Interviewer: How does a nanobody grip a surface where glutamates sit among aromatic rings and basic side chains, when burying any charge means stripping away its water? That is the problem at this largely helical site on a DUF488 domain-containing protein from Candidatus Bipolaricaulota.

The target is: MALRQTYLSMKSKLPPGAETVLVMRGRGNDDLAPAEELFHEFSELKGEFVPGCGYPSAIHYAWEKSDYERRFRSQIRANPRALARLKELADRATTRDIFLICYEGEDKPCHRHLLLEIAQEEFGAIVDPRPFRPAGDPNSP

The starting nanobody is: EVQLVESGGGLVQAGESLRLSCAASGSDEGFDYMGWYRQPPGKQREGVAAIFLGGSKYYAESVKGRFAISKANAKNTVYLQMNSLRPEDTAVYYCKVILYDEQYWGQGTQVTVSS

Co-folded model of the target and the binder:
């Protein structure tokens, strides 16, 4: 049993009894979502992306150019409500799998991975960051 | 399918007000992001204001205190109240919505502010 991650289009393939937590802004866990300013800057940078500029996608470009990882980690560690929510999830994850869910697939950076790292670093959470693979899927990495 | 209908643009004098509206269809749960961008003459499109599904808001620094964004949830309609307009606010204003990870743009409406 661990704190885990996946993305929205995989949610329907999760086993029965798996708990899911949506960490996109506006979906009930806003303290674990990027702040409005970071979200907006990230969205603008995605729109500025030009293929061939040395980044594999608009998301990779915007992630790097917004300094997303540093800013998001700082946001979470500075917010007592975010830390309390992560601790509560970490404690419950000892008795069930809990999946943090965003939109981005496994080939793109996403703040859900940073949340797992922070939970482990701050609370000693048991985390499993590996991509979820449905049973019997021969094409899943 | 997401469809956007914008209205409310026009020609006004500096110091006056306008109210833009954008009616969005195609989601029963609401949109993750509803907002306004503008494209000034000869410049790139830039963000102006946004309202998120949970009701929090974002404003560009150049419009804080002058512009107010709001939403009528029952109609999926976003409004931009633009007060104390300046000539540099002259632009084509675009409604933008995000549903999940997909972005959708309105046709644009011209706002012209004369001195």
């Amino acid at each position: 049993m661990a704190l885990r991650q996946t993305y929205l289009s995989m949610k329907s393939k999760l086993p029965p009894g798996a708990e899911t937590v949506l960490v996109m802004r506006g979906r009930g866990n806003d303290d674990l979502a990027p702040a409005e300013e970071l979200f907006h800057e990230f969205s603008e940078l995605k729109g500025e992306f030009v293929p061939g500029c040395g980044y594999p996608s608009a998301i990779h470009y915007a992630w790097e150019k917004s300094d997303y990882e540093r800013r998001f980690r700082s946001q979470i560690r500075a917010n007592p409500r975010a830390l309390a929510r992560l601790k509560e999830l970490a404690d419950r994850a000892t008795t069930r799998d809990i999946f943090l869910i965003c939109y981005e697939g496994e080939d793109k950076p996403c703040h859900r991975h940073l949340l797992l790292e922070i939970a482990q670093e701050e609370f000693g959470a048991i985390v499993d960051p590996r991509p979820f693979r449905p049973a019997g899927d021969p094409n899943s990495p | 399918e997401v469809q956007l209908v914008e209205s409310g643009g026009g020609l006004v004098q500096a110091g006056e007000s306008l109210r833009l509206s954008c009616a969005a269809s195609g989601s029963d749960e609401g949109f993750d992001y509803m907002g306004w961008y503008r494209q000034p003459p000869g410049k790139q499109r830039e963000g102006v204001a946004a309202i998120f599904l949970g009701g929090s808001k974002y404003y560009a620094e150049s419009v804080k205190g002058r512009f107010a964004i709001s939403k009528a949830n029952a109609k999926n309609t976003v409004y931009l109240q633009m007060n104390s307009l300046r000539p540099e606010d002259t632009a084509v204003y675009y409604c933008k919505v995000i549903l999940y990870d997909e972005q959708y743009w309105g046709q644009g409406t011209q706002v012209t502010v004369s001195s």

Designer: Structures and outcomes here are computed rather than measured, with each binding change reflecting how a structure predictor rates that variant's interface. Numbering is sequential along each chain, not by antibody convention.

Interviewer: What do the binder edits D101→G and E102→R do in CDR3?

Designer: They are computed to be unfavorable. D101 forms a salt bridge with target K46, though near the like-charged target E104, while E102 has no steady partner. The variant has no reliable pose, and the parent stays.

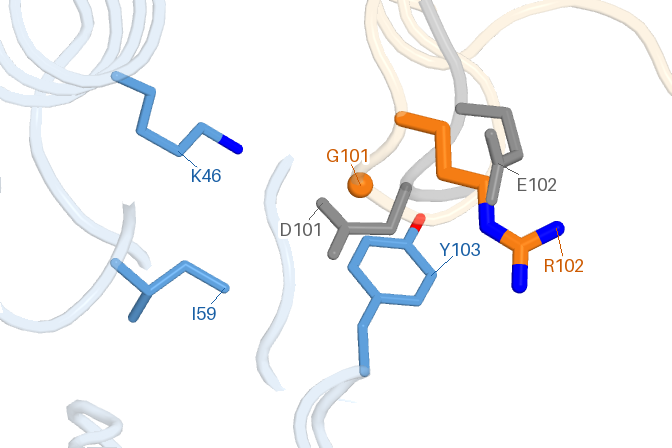
D101→G and E102→R near target K46 and Y103, with old side chains gray, new ones orange and target residues blue. Each close-up shows one of several predicted models, with close polar atoms joined by dashes; the text follows the consensus of the predictions, so the two can differ.

Interviewer: And K57→R in CDR2 with Y100→K in CDR3?

Designer: This design is also computed to be unfavorable. K57 only grazes target E36, but Y100 rests against target L8 and Y103. Losing that ring may matter, though the new contacts are uncertain.

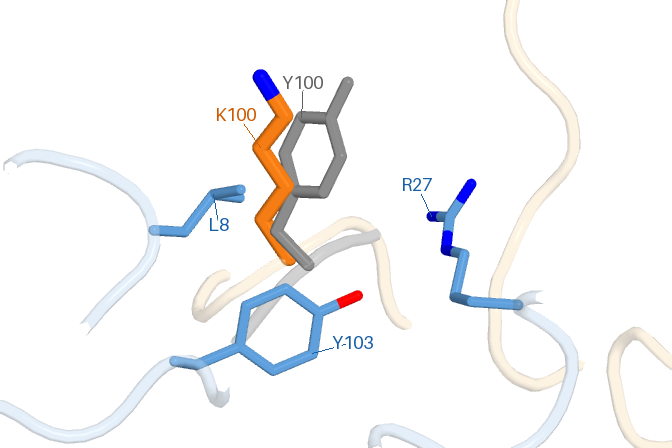
Y100→K, overlaid on the parent's pose, near target L8, R27 and Y103.

Interviewer: What about Y100→E with D101→N?

Designer: The pair is computed to be favorable, making this the parent. E100 keeps contact with target Y103 but loses L8. N101 trades the salt bridge for a backbone hydrogen bond to target K46, touches Y103 and hydrogen-bonds to E104. A neutral amide plausibly relieves repulsion from that glutamate, though neither edit is isolated.

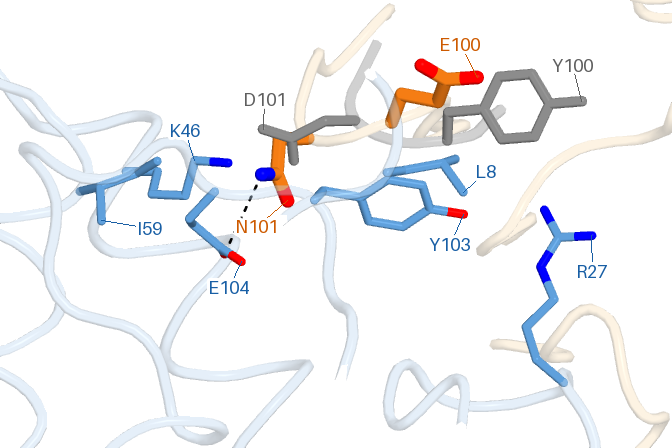
Y100→E and D101→N near target K46, Y103 and E104.

Interviewer: How about G54→L in CDR2 and K96→R in CDR3?

Designer: They are computed to be strongly unfavorable. G54 skims target G26, and K96 hydrogen-bonds to target S43. Larger side chains may not fit, but no dependable pose shows this.

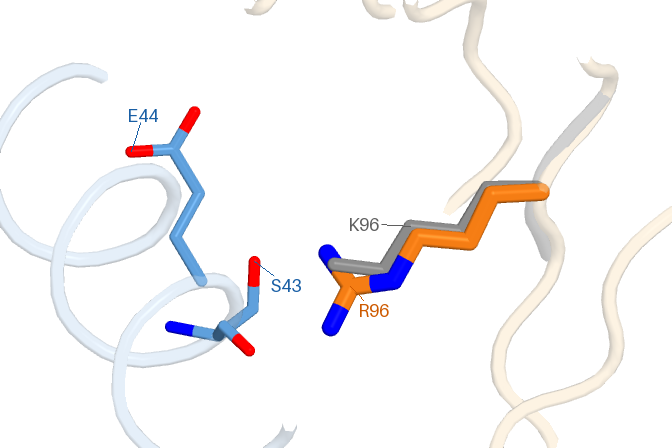
K96→R, overlaid on the parent's pose, near target S43 and E44.

Interviewer: Within CDR2, what of F52→R and S56→L?

Designer: The computed effect is strongly unfavorable. F52 lies against target R25, E36 and F39, and S56 hydrogen-bonds to that E36. The new placement is uncertain, but leucine lacks the hydroxyl, and arginine could repel target R25.

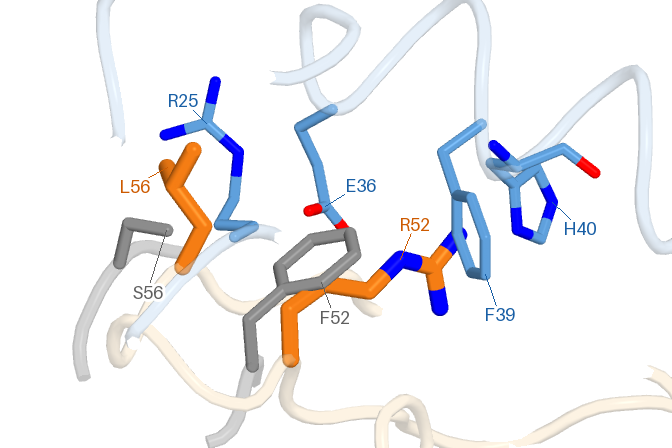
F52→R and S56→L near target R25, E36 and F39.

Interviewer: And G54→R with K96→L?

Designer: That design is computed to be very unfavorable. Leucine cannot reproduce lysine's hydrogen bond to target S43, and arginine may crowd target G26, although the geometry is unresolved.

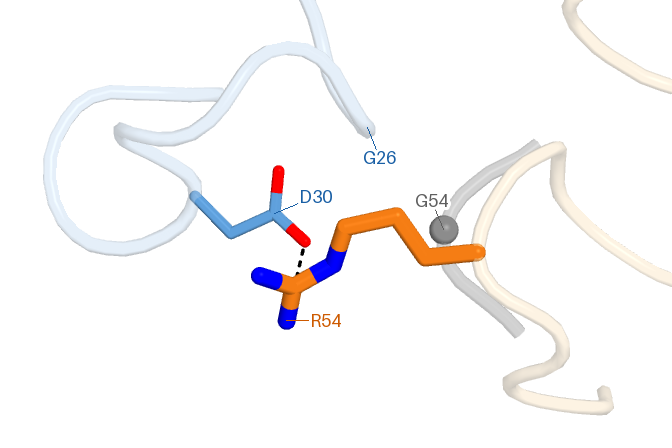
G54→R near target G26 and D30.

Interviewer: What happens with Y58→S in CDR2 and N101→F?

Designer: Together they are computed to be strongly unfavorable. Serine removes a ring that covers target E37 and H40, and phenylalanine removes the amide beside target E104. No credible pose emerges.

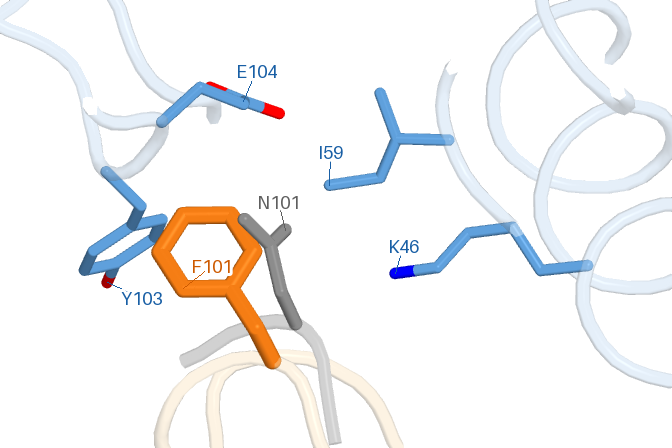
N101→F, overlaid on the parent's pose, near target K46, Y103 and E104.

Interviewer: In CDR1, how do D32→E and Y33→R fare?

Designer: They are computed to be highly unfavorable. D32 forms a salt bridge with target R27 and a hydrogen bond with Y103, while Y33 engages target F39 and H40. Altered reach and charge may disrupt this network, but the new contacts are unknown.

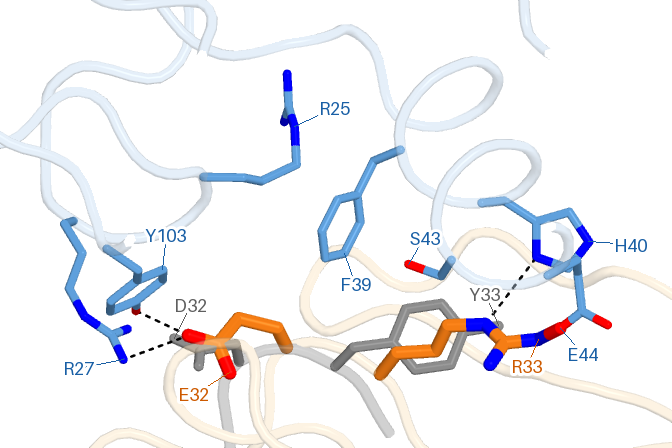
D32→E and Y33→R near target R27, F39, H40 and Y103.

Interviewer: What about F52→Y and N101→M?

Designer: The computed result is strongly unfavorable. Tyrosine adds a hydroxyl to the ring against target F39, and methionine cannot donate asparagine's hydrogen bond to target E104. Without a trustworthy pose, either could be responsible.

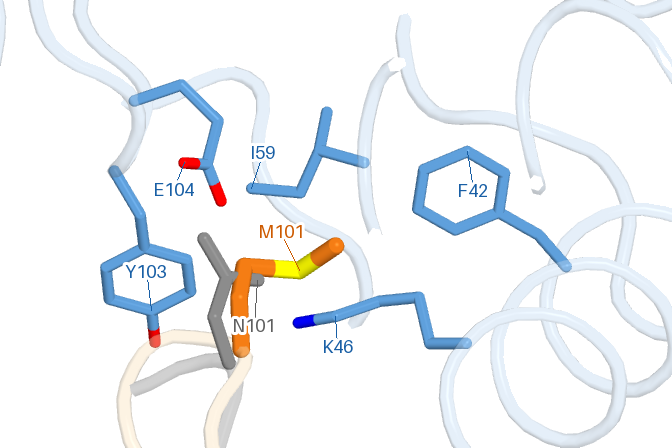
N101→M near target K46, Y103 and E104.

Interviewer: And Y33→W with N101→T?

Designer: This too is computed to be very unfavorable. Tryptophan may be too bulky beside target F39 and H40, and threonine too short to reach target E104. The binder's position is left unsettled.

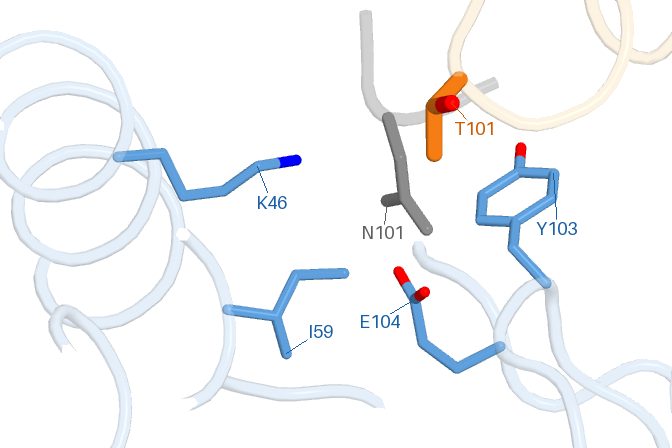
N101→T near target K46, Y103 and E104.

Interviewer: What comes of F52→L with E100→Y?

Designer: That combination is computed to be favorable and becomes the parent. L52 keeps target E36 and F39 while releasing R25, and the restored Y100 regains target L8. Binder Y33 shifts from target F39 to S43 and hydrogen-bonds to E44, while binder D32 moves from target Y103 to F39. Better nonpolar fit may contribute at either edited position.

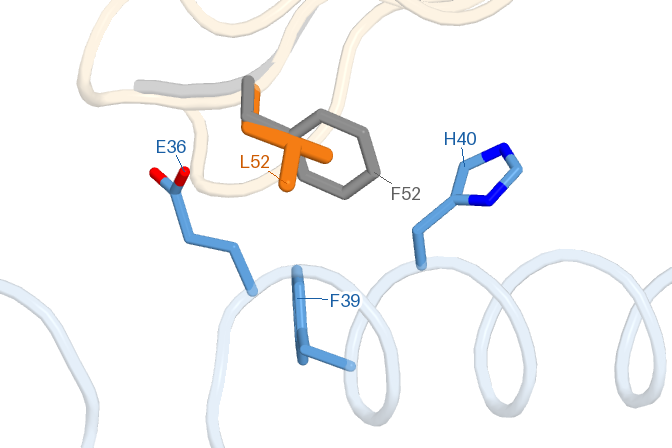
F52→L near target E36, F39 and H40, with the old binder overlaid on the new pose.

Interviewer: How about L52→H and Y58→Q?

Designer: They are computed to be strongly unfavorable. L52 sits against target E36 and F39, and Y58 against target H40. More polar replacements probably cover these surfaces poorly, though they cannot be reliably placed.

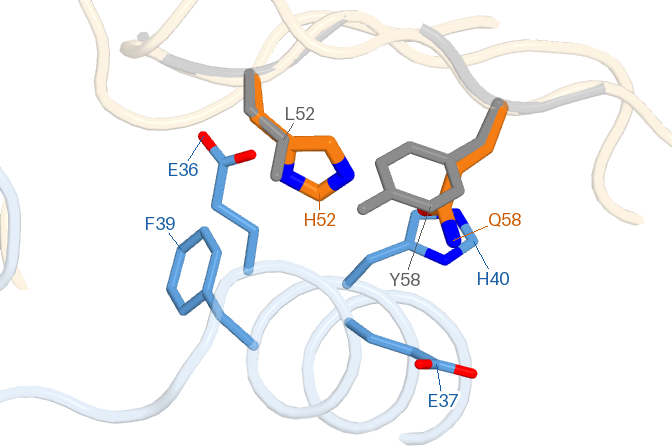
L52→H and Y58→Q, overlaid on the parent's pose, near target E36, F39 and H40.

Interviewer: And N101→G with E102→R?

Designer: This design is computed to be strongly favorable and takes over as parent. Glycine gives up asparagine's hydrogen bonds, merely brushing target K46, Y103 and E104, and R102 finds no steady partner, so local contacts don't explain the gain. Glycine may let the loop settle differently, and binder framework G47 gains a backbone hydrogen bond to target E48. G101 and R102 are unfavorable in the starting background, where the only difference is F52, so their value appears to depend on position 52.

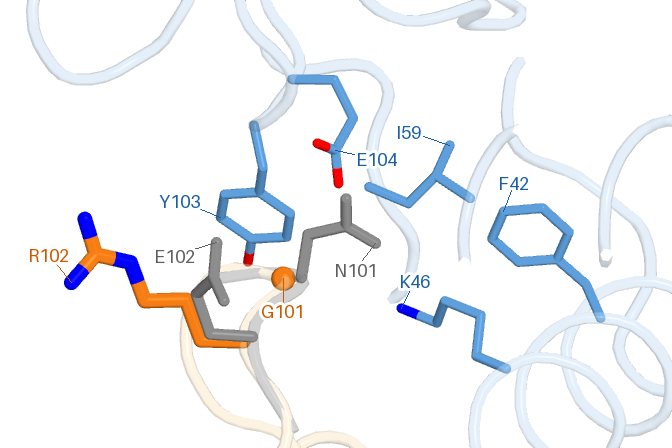
N101→G and E102→R near target K46, Y103 and E104.

Interviewer: What of Y33→E with A50→L in CDR2?

Designer: The pair is computed to be highly unfavorable. Y33 hydrogen-bonds to target E44, which glutamate would probably repel. A50 lightly touches target H40 and E44, where leucine may lack room. No firm pose confirms either idea.

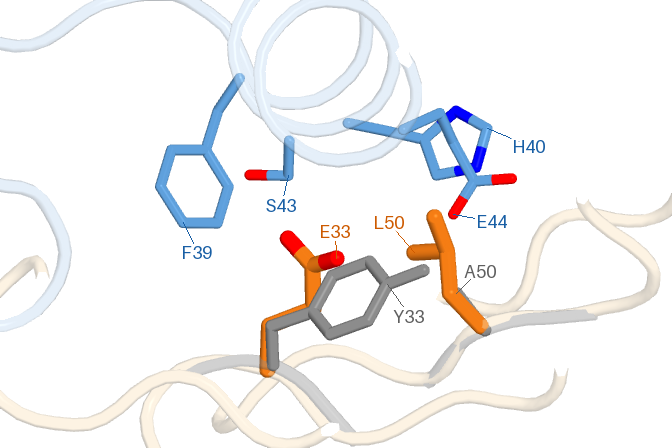
Y33→E and A50→L, overlaid on the parent's pose, near target H40, S43 and E44.

Interviewer: How do D32→E and Y100→D compare with the parent?

Designer: They are computed to be unfavorable. The salt bridge to target R27 passes from binder D32 to D100, which still touches target Y103, while binder E32 meets target F39 and Y103. The rearrangement apparently fails to make up for the original pairing and ring.

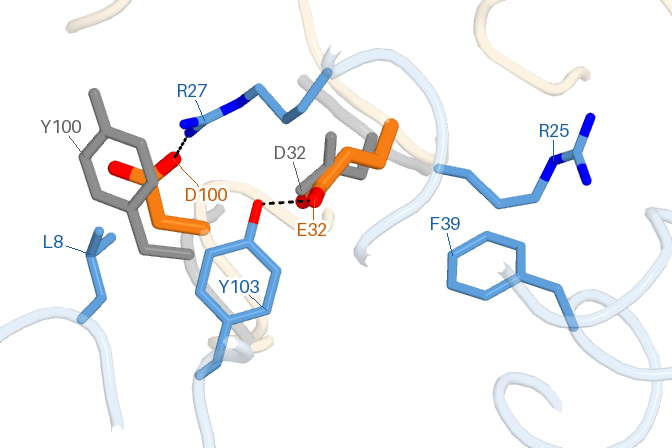
D32→E and Y100→D near target R27, F39 and Y103.

Interviewer: And L52→T with G101→S?

Designer: The computed outcome is strongly unfavorable. Threonine offers target F39 less nonpolar surface, and serine may restrict the loop beside target K46. Both are inferences, since the pose is indeterminate.

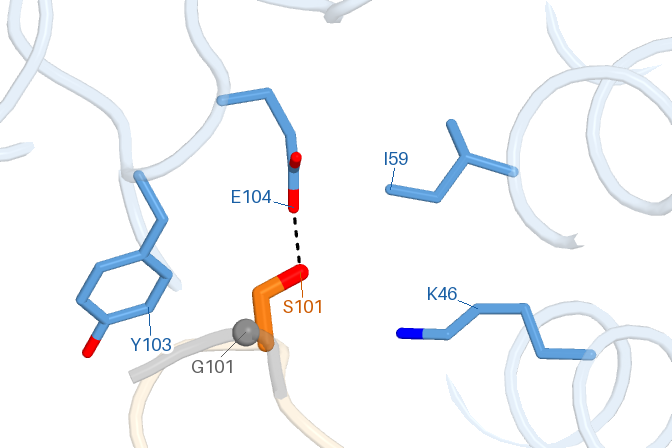
G101→S near target K46, Y103 and E104.

Interviewer: What about L53→D in CDR2 with Y100→F?

Designer: That design is computed to be unfavorable. F100 still leans on target Y103, but D53 loses leucine's light touch on target R27. Binder D32 also loses its salt bridge to that arginine, which may outweigh a new hydrogen bond from binder Y58 to target E36.

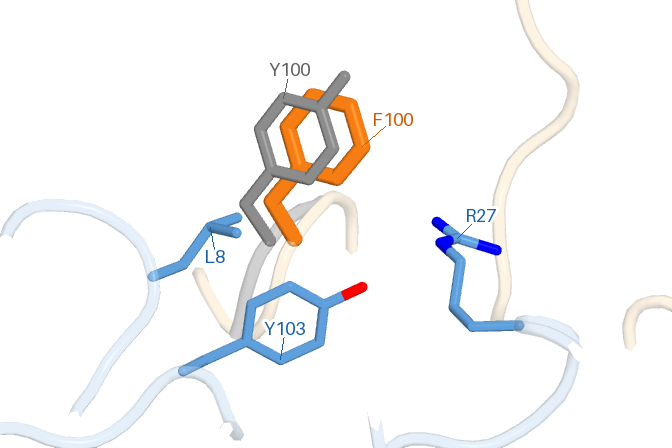
Y100→F near target L8, R27 and Y103.

Interviewer: Which design is best overall?

Designer: The one carrying F52→L, D101→G and E102→R, which is computed to be far more favorable than the start and has a confidently predicted interface.

Its sequence is: EVQLVESGGGLVQAGESLRLSCAASGSDEGFDYMGWYRQPPGKQREGVAAILLGGSKYYAESVKGRFAISKANAKNTVYLQMNSLRPEDTAVYYCKVILYGRQYWGQGTQVTVSS

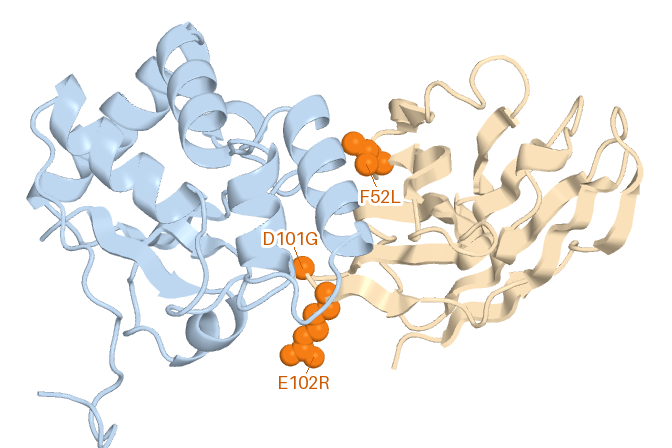
The final complex, with the target pale blue, the binder pale orange and side chains differing from the start as orange spheres.

Interviewer: So what does this target want from a binder?

Designer: The predictions favor a short acid at binder position 32 for target R27, leucine at 52 against target E36 and F39, and tyrosines at 58 and 100 against target H40 and Y103. Neutral hydroxyls meet the acids, with binder Y33 bonding to target E44 and binder S56 to target E36. Binder Y37, R45, K96 and Q103 hydrogen-bond to the target's helical backbone, while binder I98 and W105 add packing. Alongside L52, the predictions prefer G101 paired with R102.

They disfavor designs with polar residues at binder position 52, charge at 33, bulk at 50 or 54, or replacements for Y58 and K96, although each of those cautions comes from paired edits.